Mutating a minibinder against the ribonuclease P protein component

The target is the ribonuclease P protein component from an unclassified Nitrospirota bacterium.

Target sequence: MKDIWIRSTWEYKKIYREGIKETGKRVIIYADQHEGEQSRFGIAVTRRIGKAVVRNRIKRVLREIIRKNLNHFQGGFNTAVVARVKIISSSFQEIENELLDLLKKSLGPKDP

Starting binder sequence: MTEEELEKGFPLNQLDGEPEDEVKKYEEFLKERGLSEEEIKRRVKKFRERLEWIFSIIRKAADE

Backbone model:
Amino acid sequence: MKDIWIRSTWEYKKIYREGIKETGKRVIIYADQHEGEQSRFGIAVTRRIGKAVVRNRIKRVLREIIRKNLNHFQGGFNTAVVARVKIISSSFQEIENELLDLLKKSLGPKDP
Amino acid sequence: MTEEELEKGFPLNQLDGEPEDEVKKYEEFLKERGLSEEEIKRRVKKFRERLEWIFSIIRKAADE
């Protein structure tokens, strides 16, 4: 099963309440350790980011980055990613580099 | 089945747009599950409250 996404408001609330916040120019992350081994992820893209087409594109980019890098983030953390407005004018690589840097600060390196 | 376990059957994969968009979908989801009108109102109210709090954090973060 490859369901790596947070699916309940209780899970989101816990992460935002108890998680460690790391702030970037394009995204903010909240990371919260749990006792399981599977990490799960959430994405938040509010209407301040733009119209639905823009928000869907940003969600797709973030999902792709997370899926590409799953092996780096094993270890039982739930992570919520919040898009910031600057993400709209950022390239895929800029977003990926920043997200990975913030995740490493929160979770520690999990290199193969 | 707990309220949280039922909610996990609802496709809340990402937090998009504004809370009321998801609240409307959640209400329809509960109606399809055959819950009483009173229980639907109760659960929708609690869902809205949780989601509004979550979005207040997200909006503050996005504005920085």
């Amino acid at each position: 099963m490859k369901d790596i996404w947070i699916r309940s408001t209780w899970e989101y609330k816990k992460i935002y309440r108890e998680g460690i916040k790391e702030t970037g120019k394009r995204v903010i992350i909240y990371a919260d350790q749990h006792e399981g081994e599977q990490s799960r992820f959430g994405i938040a893209v509010t209407r301040r980011i733009g119209k639905a087409v823009v928000r869907n594109r940003i969600k797709r980019v973030l999902r792709e980055i997370i899926r590409k890098n799953l092996n780096h983030f094993q270890g039982g953390f739930n992570t919520a990613v919040v898009a910031r407005v600057k993400i709209i004018s950022s390239s895929f690589q800029e977003i990926e580099n920043e997200l990975l840097d913030l995740l490493k600060k929160s979770l520690g390196p999990k290199d193969p | 089945m707990t309220e949280e376990e039922l909610e996990k059957g609802f496709p809340l994969n990402q937090l998009d747009g504004e809370p009321e968009d998801e609240v409307k979908k959640y209400e329809e989801f509960l109606k399809e599950r055959g819950l009483s009108e009173e229980e639907i109102k109760r659960r929708v109210k609690k869902f809205r409250e949780r989601l509004e709090w979550i979005f207040s954090i997200i909006r503050k973060a996005a504005d920085e």

All structures and binding effects described here come from computation, not from measurement.

The first mutant, Glu7Tyr + Leu15Phe, is computed to be unfavorable. Glu7, in the binder's first helix, hydrogen-bonds to the side chain and backbone of target Thr9 and rests against Ser8 and Trp10; tyrosine only grazes this area. In the binder's loop, Phe15 keeps leucine's contacts with target Tyr12 and Ala44 and its backbone bonds to Ile43 and Val45. The lost Glu7 bonds are therefore the likelier cause.

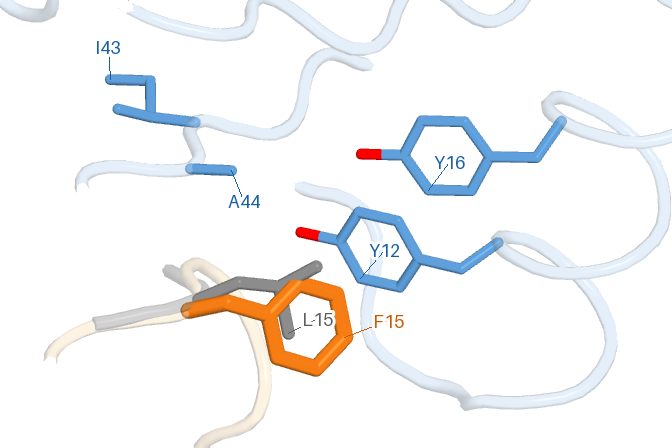
Leu15Phe, with the old side chain in gray, the new one in orange, and target Tyr12, Tyr16, Ile43 and Ala44 in blue. Dashes in these pictures mark polar contacts in a single prediction; a bond that most other predictions lack is treated as absent in the text.

Asn13Glu + Glu64Asp is computed to be neutral. In the loop, Glu13 gains a salt bridge to target Arg7 and contact with Trp5, while the shorter Asp64 at the binder's C-terminus loses the bridge to target Lys21. Gain and loss may cancel, and the starting design remains the running best.

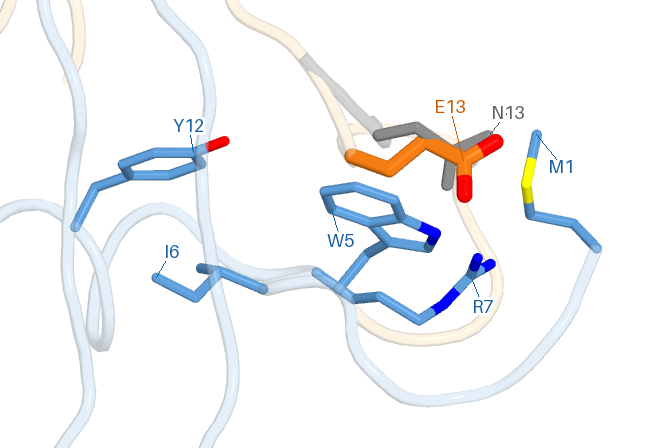
Asn13Glu beside target Trp5, Arg7 and Tyr12.

With Asn13Asp + Asp63Ala, predicted binding again changes little. Asp13 pairs with target Arg63 and touches Trp5, but alanine near the end of the binder's third helix gives up a salt bridge to target Arg48. Once more, one ion pair replaces another.

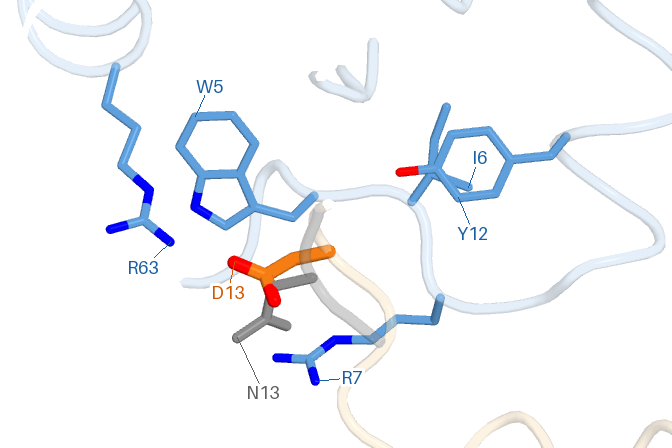
Asn13Asp near target Trp5, Arg7, Tyr12 and Arg63.

Arg50Gln + Phe55Arg is computed to be unfavorable, and the complex cannot be modelled reliably. Both positions lie in the third helix, where Arg50 hydrogen-bonds to target Thr9 and lies against Trp10, and Phe55 touches Thr46. Glutamine shortens the first side chain, and arginine brings positive charge toward an already basic target. Either could be responsible.

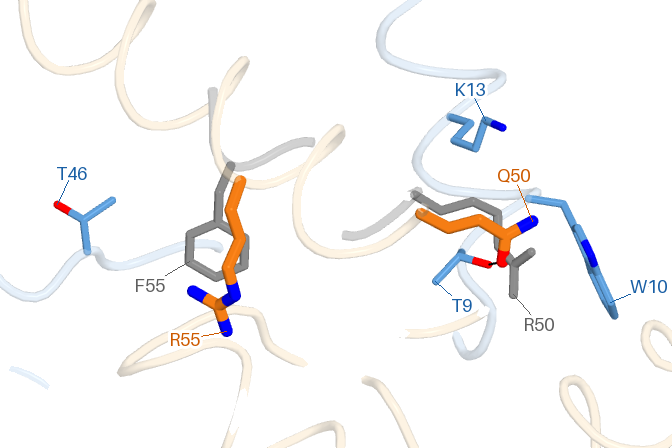
Arg50Gln + Phe55Arg with target Thr9, Trp10, Lys13 and Thr46.

The computed effect of Leu15Met + Arg50Trp is also unfavorable, with no dependable binding arrangement. Methionine preserves the hydrophobic character of the leucine beside target Tyr12 and Ala44. Tryptophan is the more drastic change, since a rigid ring may poorly imitate arginine's flexible reach to target Thr9, though its effect is not isolated.

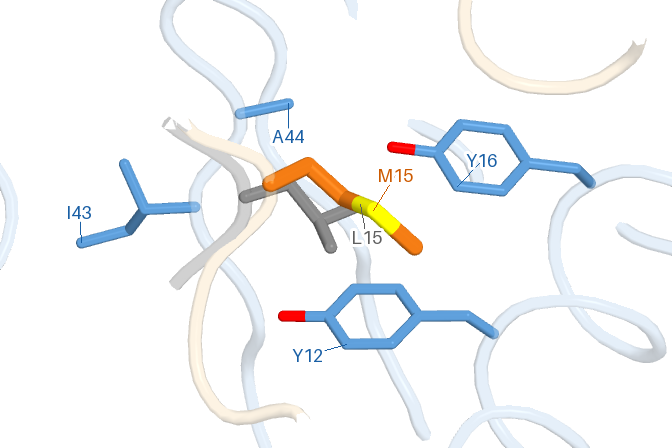
Leu15Met among target Tyr12, Tyr16, Ile43 and Ala44.

Leu15Trp + Asp63Pro comes out neutral in the computation. Trp15 loses leucine's packing and backbone bonds, and binder Gly17 releases target Val45. Pro63 trades the salt bridge with target Arg48 for a backbone hydrogen bond. New contacts from binder Glu4 to target Ser8 and from binder Leu12 to target Tyr12 may compensate.

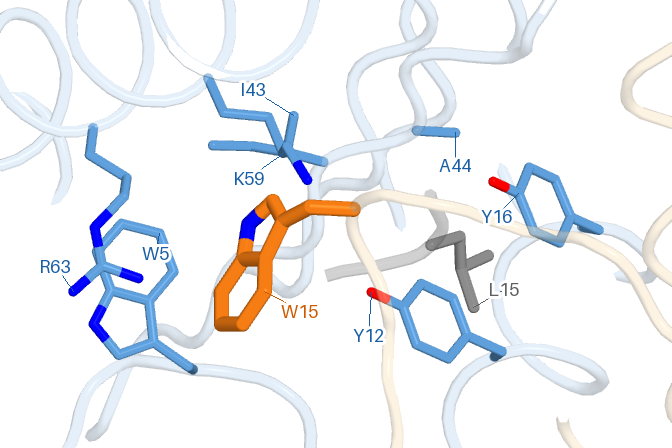
Leu15Trp with target residues including Tyr12, Tyr16, Ile43 and Ala44.

Asp16Arg + Glu18Phe is computed to be strongly unfavorable, leaving the binder's placement uncertain. In the running best, loop residue Asp16 forms salt bridges with target Arg55 and Lys59, and Glu18 lies against Arg47. The mutant removes both negative charges and sets a positive one against this basic patch, so repulsion is a plausible explanation.

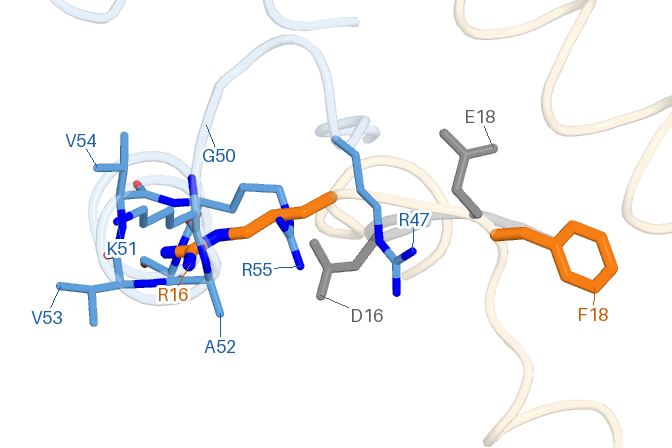
Asp16Arg + Glu18Phe laid onto the earlier design's pose, near target Arg47, Lys51 and Arg55.

For Gly9Leu + Trp53Phe, the computed effect is negligible. Position 9, in the first helix, only brushes target Arg7 with either residue. In the third helix, Phe53 keeps tryptophan's contacts with target Lys13 and Arg17 but no longer reaches Tyr16. A smaller aromatic ring appears adequate here.

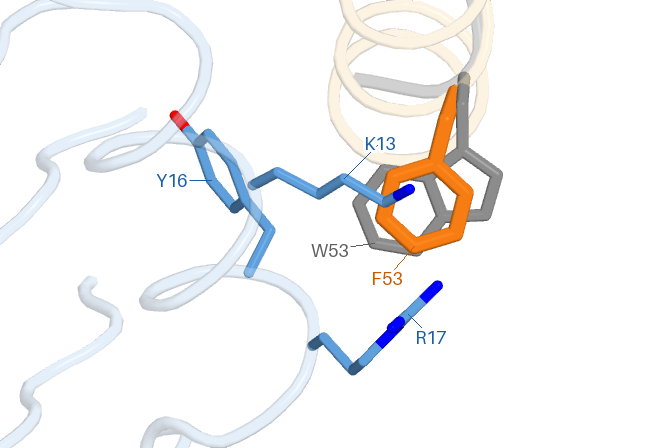
Trp53Phe against target Lys13, Tyr16 and Arg17.

Glu4Gln + Glu18Arg is likewise computed to be neutral. Gln4, in the first helix, still leans on target Trp10. Arg18 brings like charge close to target Arg47, and binder Asp21 loses its salt bridge to that residue. New hydrogen bonds, from binder Glu7 to target Trp10 and between the backbones of binder Leu12 and target Arg7, may offset the cost.

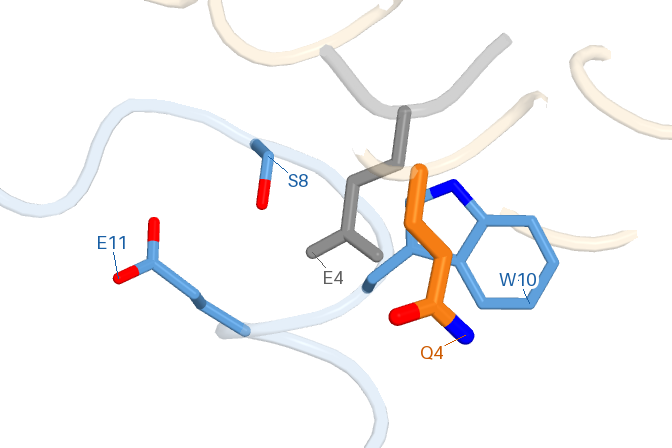
Glu4Gln beside target Ser8, Trp10 and Glu11.

Predicted binding is essentially unchanged by Gln14Lys + Glu18Gly. Loop residue Gln14 rests against target Ile43 and Lys59, whereas lysine loses this packing and approaches Lys59 with the same charge. Gly18 gives up most of the contact with target Arg47. Neither original side chain seems essential in this setting.

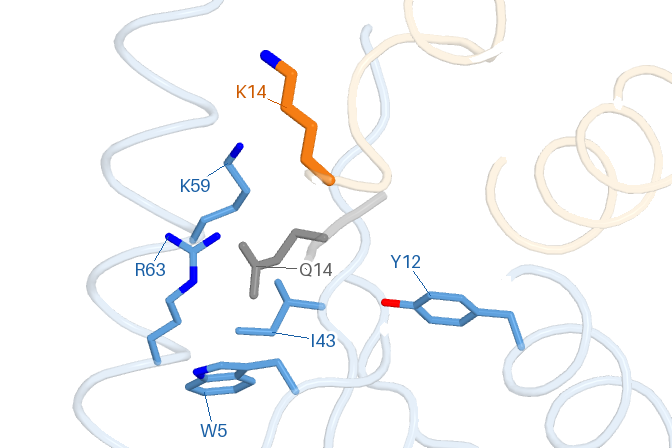
Gln14Lys near target Tyr12, Ile43, Lys59 and Arg63.

Glu18Asp + Arg50Tyr is computed to be unfavorable and yields no trustworthy model of the complex. Aspartate keeps the negative charge beside target Arg47, at a position that has just tolerated glycine. Suspicion thus falls on losing Arg50 from target Thr9 and Trp10: every mutant that replaces it fares poorly, although each carries a second mutation.

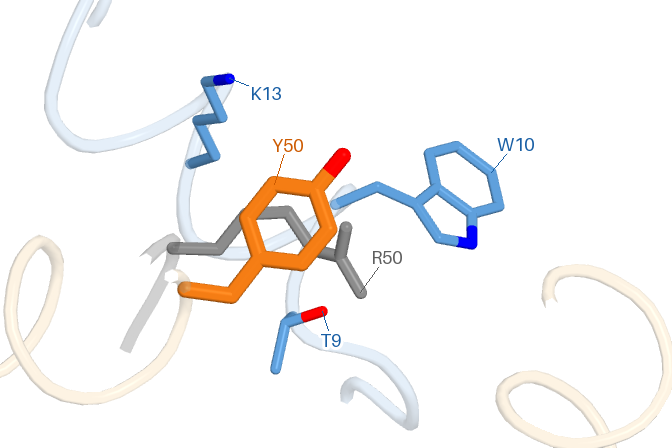
Arg50Tyr with target Thr9, Trp10 and Lys13.

The loop mutant Leu12Phe + Leu15Asn is neutral by computation. Polar Asn15 keeps no lasting hold on the target, but Phe12 extends from target Thr9 to Tyr12, which Leu15 formerly covered. The ring may partly stand in for the missing leucine. The starting design is still the running best.

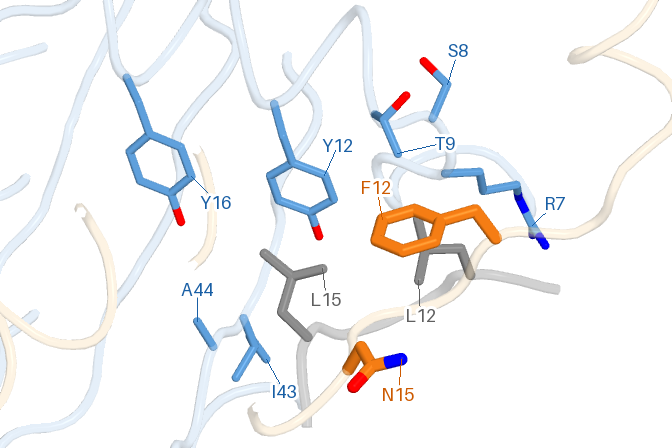
Leu12Phe + Leu15Asn with target residues including Thr9, Tyr12, Ile43 and Ala44.

Glu3Asp + Glu4Lys is computed to be strongly favorable and becomes the running best. Both first-helix positions touch target Trp10, as before. The new contacts arise in the loop, where binder Pro11 settles against target Arg7 and Leu12 hydrogen-bonds to it through the backbone. Lysine might suit the nearby target Glu11 better than glutamate does, but no salt bridge appears, and the two mutations cannot be credited separately.

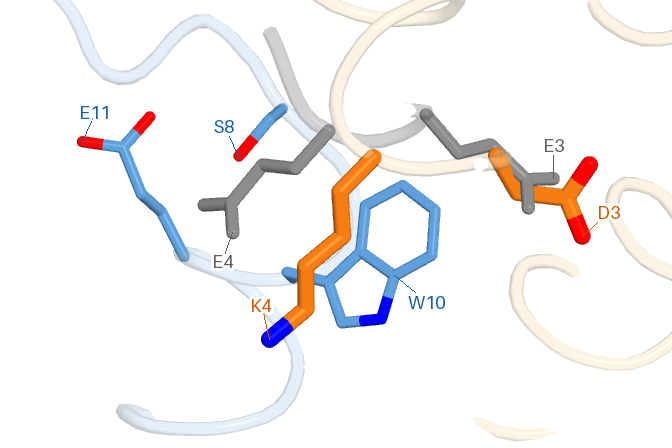
Glu3Asp + Glu4Lys beside target Ser8, Trp10 and Glu11.

On this new background, Pro11Val + Ala61Leu is computed to be unfavorable. Leu61, in the third helix, packs against target Ile28, Tyr30 and Val82, which alanine only skims. Val11, however, largely loses proline's contact with target Arg7, and hydrogen bonds from binder Leu12 and Asn13 to that arginine disappear. Proline's rigid ring may hold the loop in a shape worth more than the added packing.

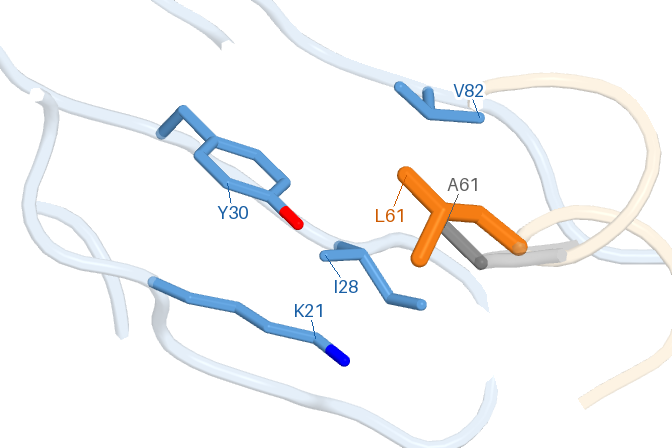
Ala61Leu facing target Lys21, Ile28, Tyr30 and Val82.

Computation also finds Asn13His + Glu18Arg unfavorable. His13 loses asparagine's hydrogen bond to target Arg7, and binder Pro11 and Leu12 loosen their hold there too. Arg18 replaces a salt bridge to target Arg47, present in the running best, with like-charge proximity. Since Glu18Arg was tolerated earlier, the disturbance around Arg7 may matter more, although the backgrounds differ.

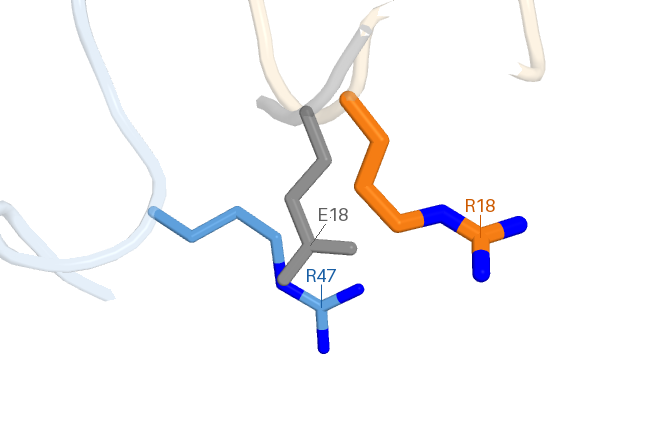
Glu18Arg next to target Arg47.

Glu7Asp + Gln14Lys is computed to be strongly unfavorable. Asp7 keeps the charge but appears too short for glutamate's bonds to target Thr9, and it hydrogen-bonds to Trp10 instead. Lys14 forfeits the running best's contact with target Ile43 and hydrogen bond to Arg63, and sits near the positive Lys59.

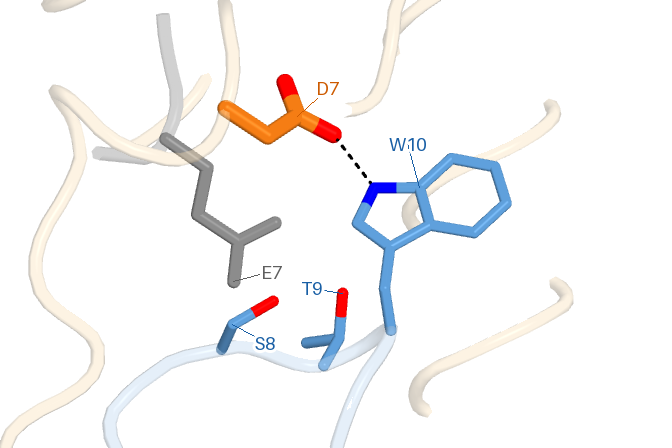
Glu7Asp by target Ser8, Thr9 and Trp10.

A large unfavorable effect is computed for Glu7Gln + Gln14Lys as well. Gln7 retains the hydrogen bonds to target Thr9 but lacks glutamate's charge and its packing against Thr9 and Trp10, while Lys14 again nears target Lys59. The earlier tolerance of Gln14Lys suggests that position 7 needs both length and charge. Yet lysine is shared by these two mutants and could cost more on the present background.

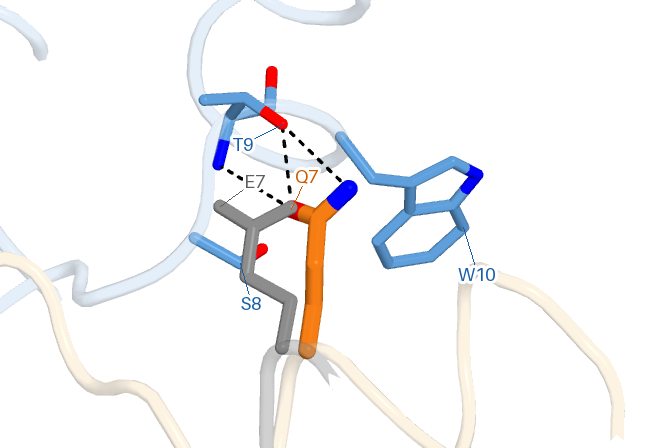
Glu7Gln by target Ser8, Thr9 and Trp10.

Ile57Val + Ile58Val, in the third helix, is computed to be favorable and is carried forward. Val57 still touches target Tyr16, and Val58 keeps isoleucine's contacts with Tyr16, Ala44, Thr46 and Val82. Binder Leu15 now reaches target Tyr16 too. The smaller side chains may let helix and loop fit more closely around this hydrophobic patch.

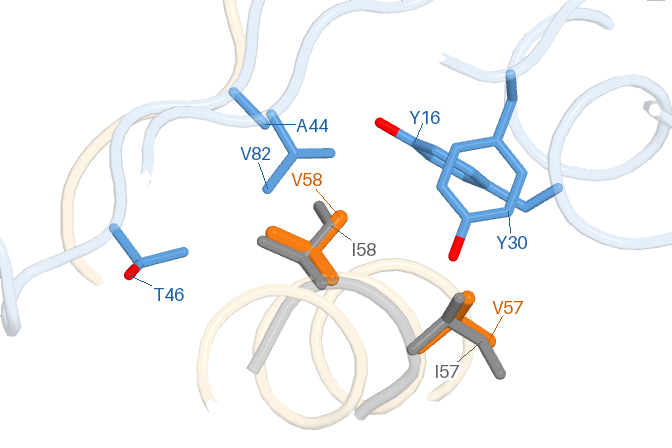
Ile57Val + Ile58Val against target Tyr16, Tyr30, Ala44, Thr46 and Val82.

Gln14Gly + Arg43Tyr is computed to be favorable and joins the running best. Gly14 gives up most of glutamine's contact with target Ile43 and its bond to Arg63, but neighboring Asn13 now hydrogen-bonds to that arginine, perhaps helped by glycine's flexibility. Binder position 43, in the third helix, has no persistent target contact as either residue, while binder Leu51 gains contact with target Thr9. The contacts do not reveal which mutation is responsible.

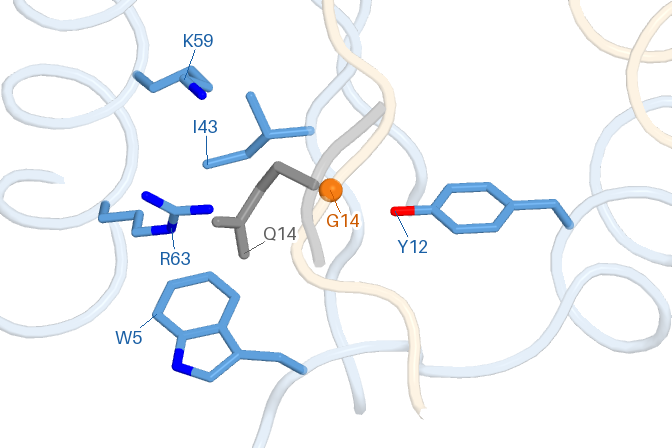
Gln14Gly near target Tyr12, Ile43, Lys59 and Arg63.

The best design overall carries Glu3Asp + Glu4Lys + Gln14Gly + Arg43Tyr + Ile57Val + Ile58Val. Its interface is modelled with confidence, and its predicted binding is far better than that of the starting design.

Final binder sequence: MTDKELEKGFPLNGLDGEPEDEVKKYEEFLKERGLSEEEIKRYVKKFRERLEWIFSVVRKAADE

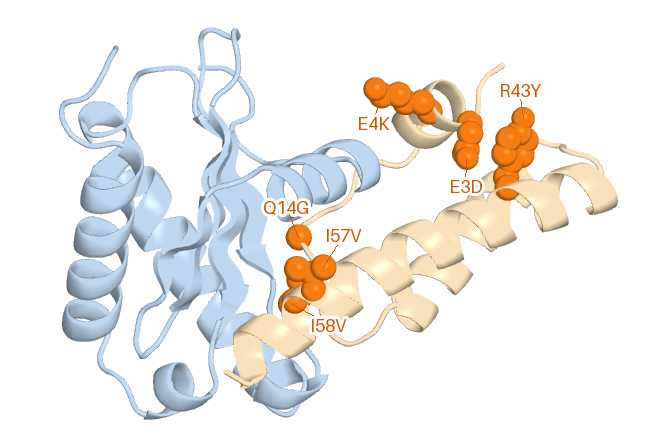
The final complex, with the target in pale blue, the binder in pale orange, and side chains that differ from the start as orange spheres.

Around target Thr9 and Trp10, the predictions favor long, charged hydrogen-bonding side chains, namely binder Glu7 and Arg50, with Asp3 and Lys4 together alongside. In the loop they favor Pro11 and Leu12 against target Arg7, Asn13 beside a flexible Gly14 near target Arg63, and acidic Asp16 and Asp21 facing target Arg55, Lys59 and Arg47. Leu15 and Gly17 pair with the target's backbone, although position 15 tolerates change when other contacts appear.

On the surface formed by target Tyr12, Lys13, Tyr16, Ala44 and Val82, the predictions favor an aromatic residue at binder position 53, Ile54, and compact valines at 57 and 58. They argue against replacing Glu7, Pro11 or Arg50, and against positive charge at position 16 or, less consistently, at 14 and 18. Because every mutation was tested with a partner, these preferences remain inferences from pairs.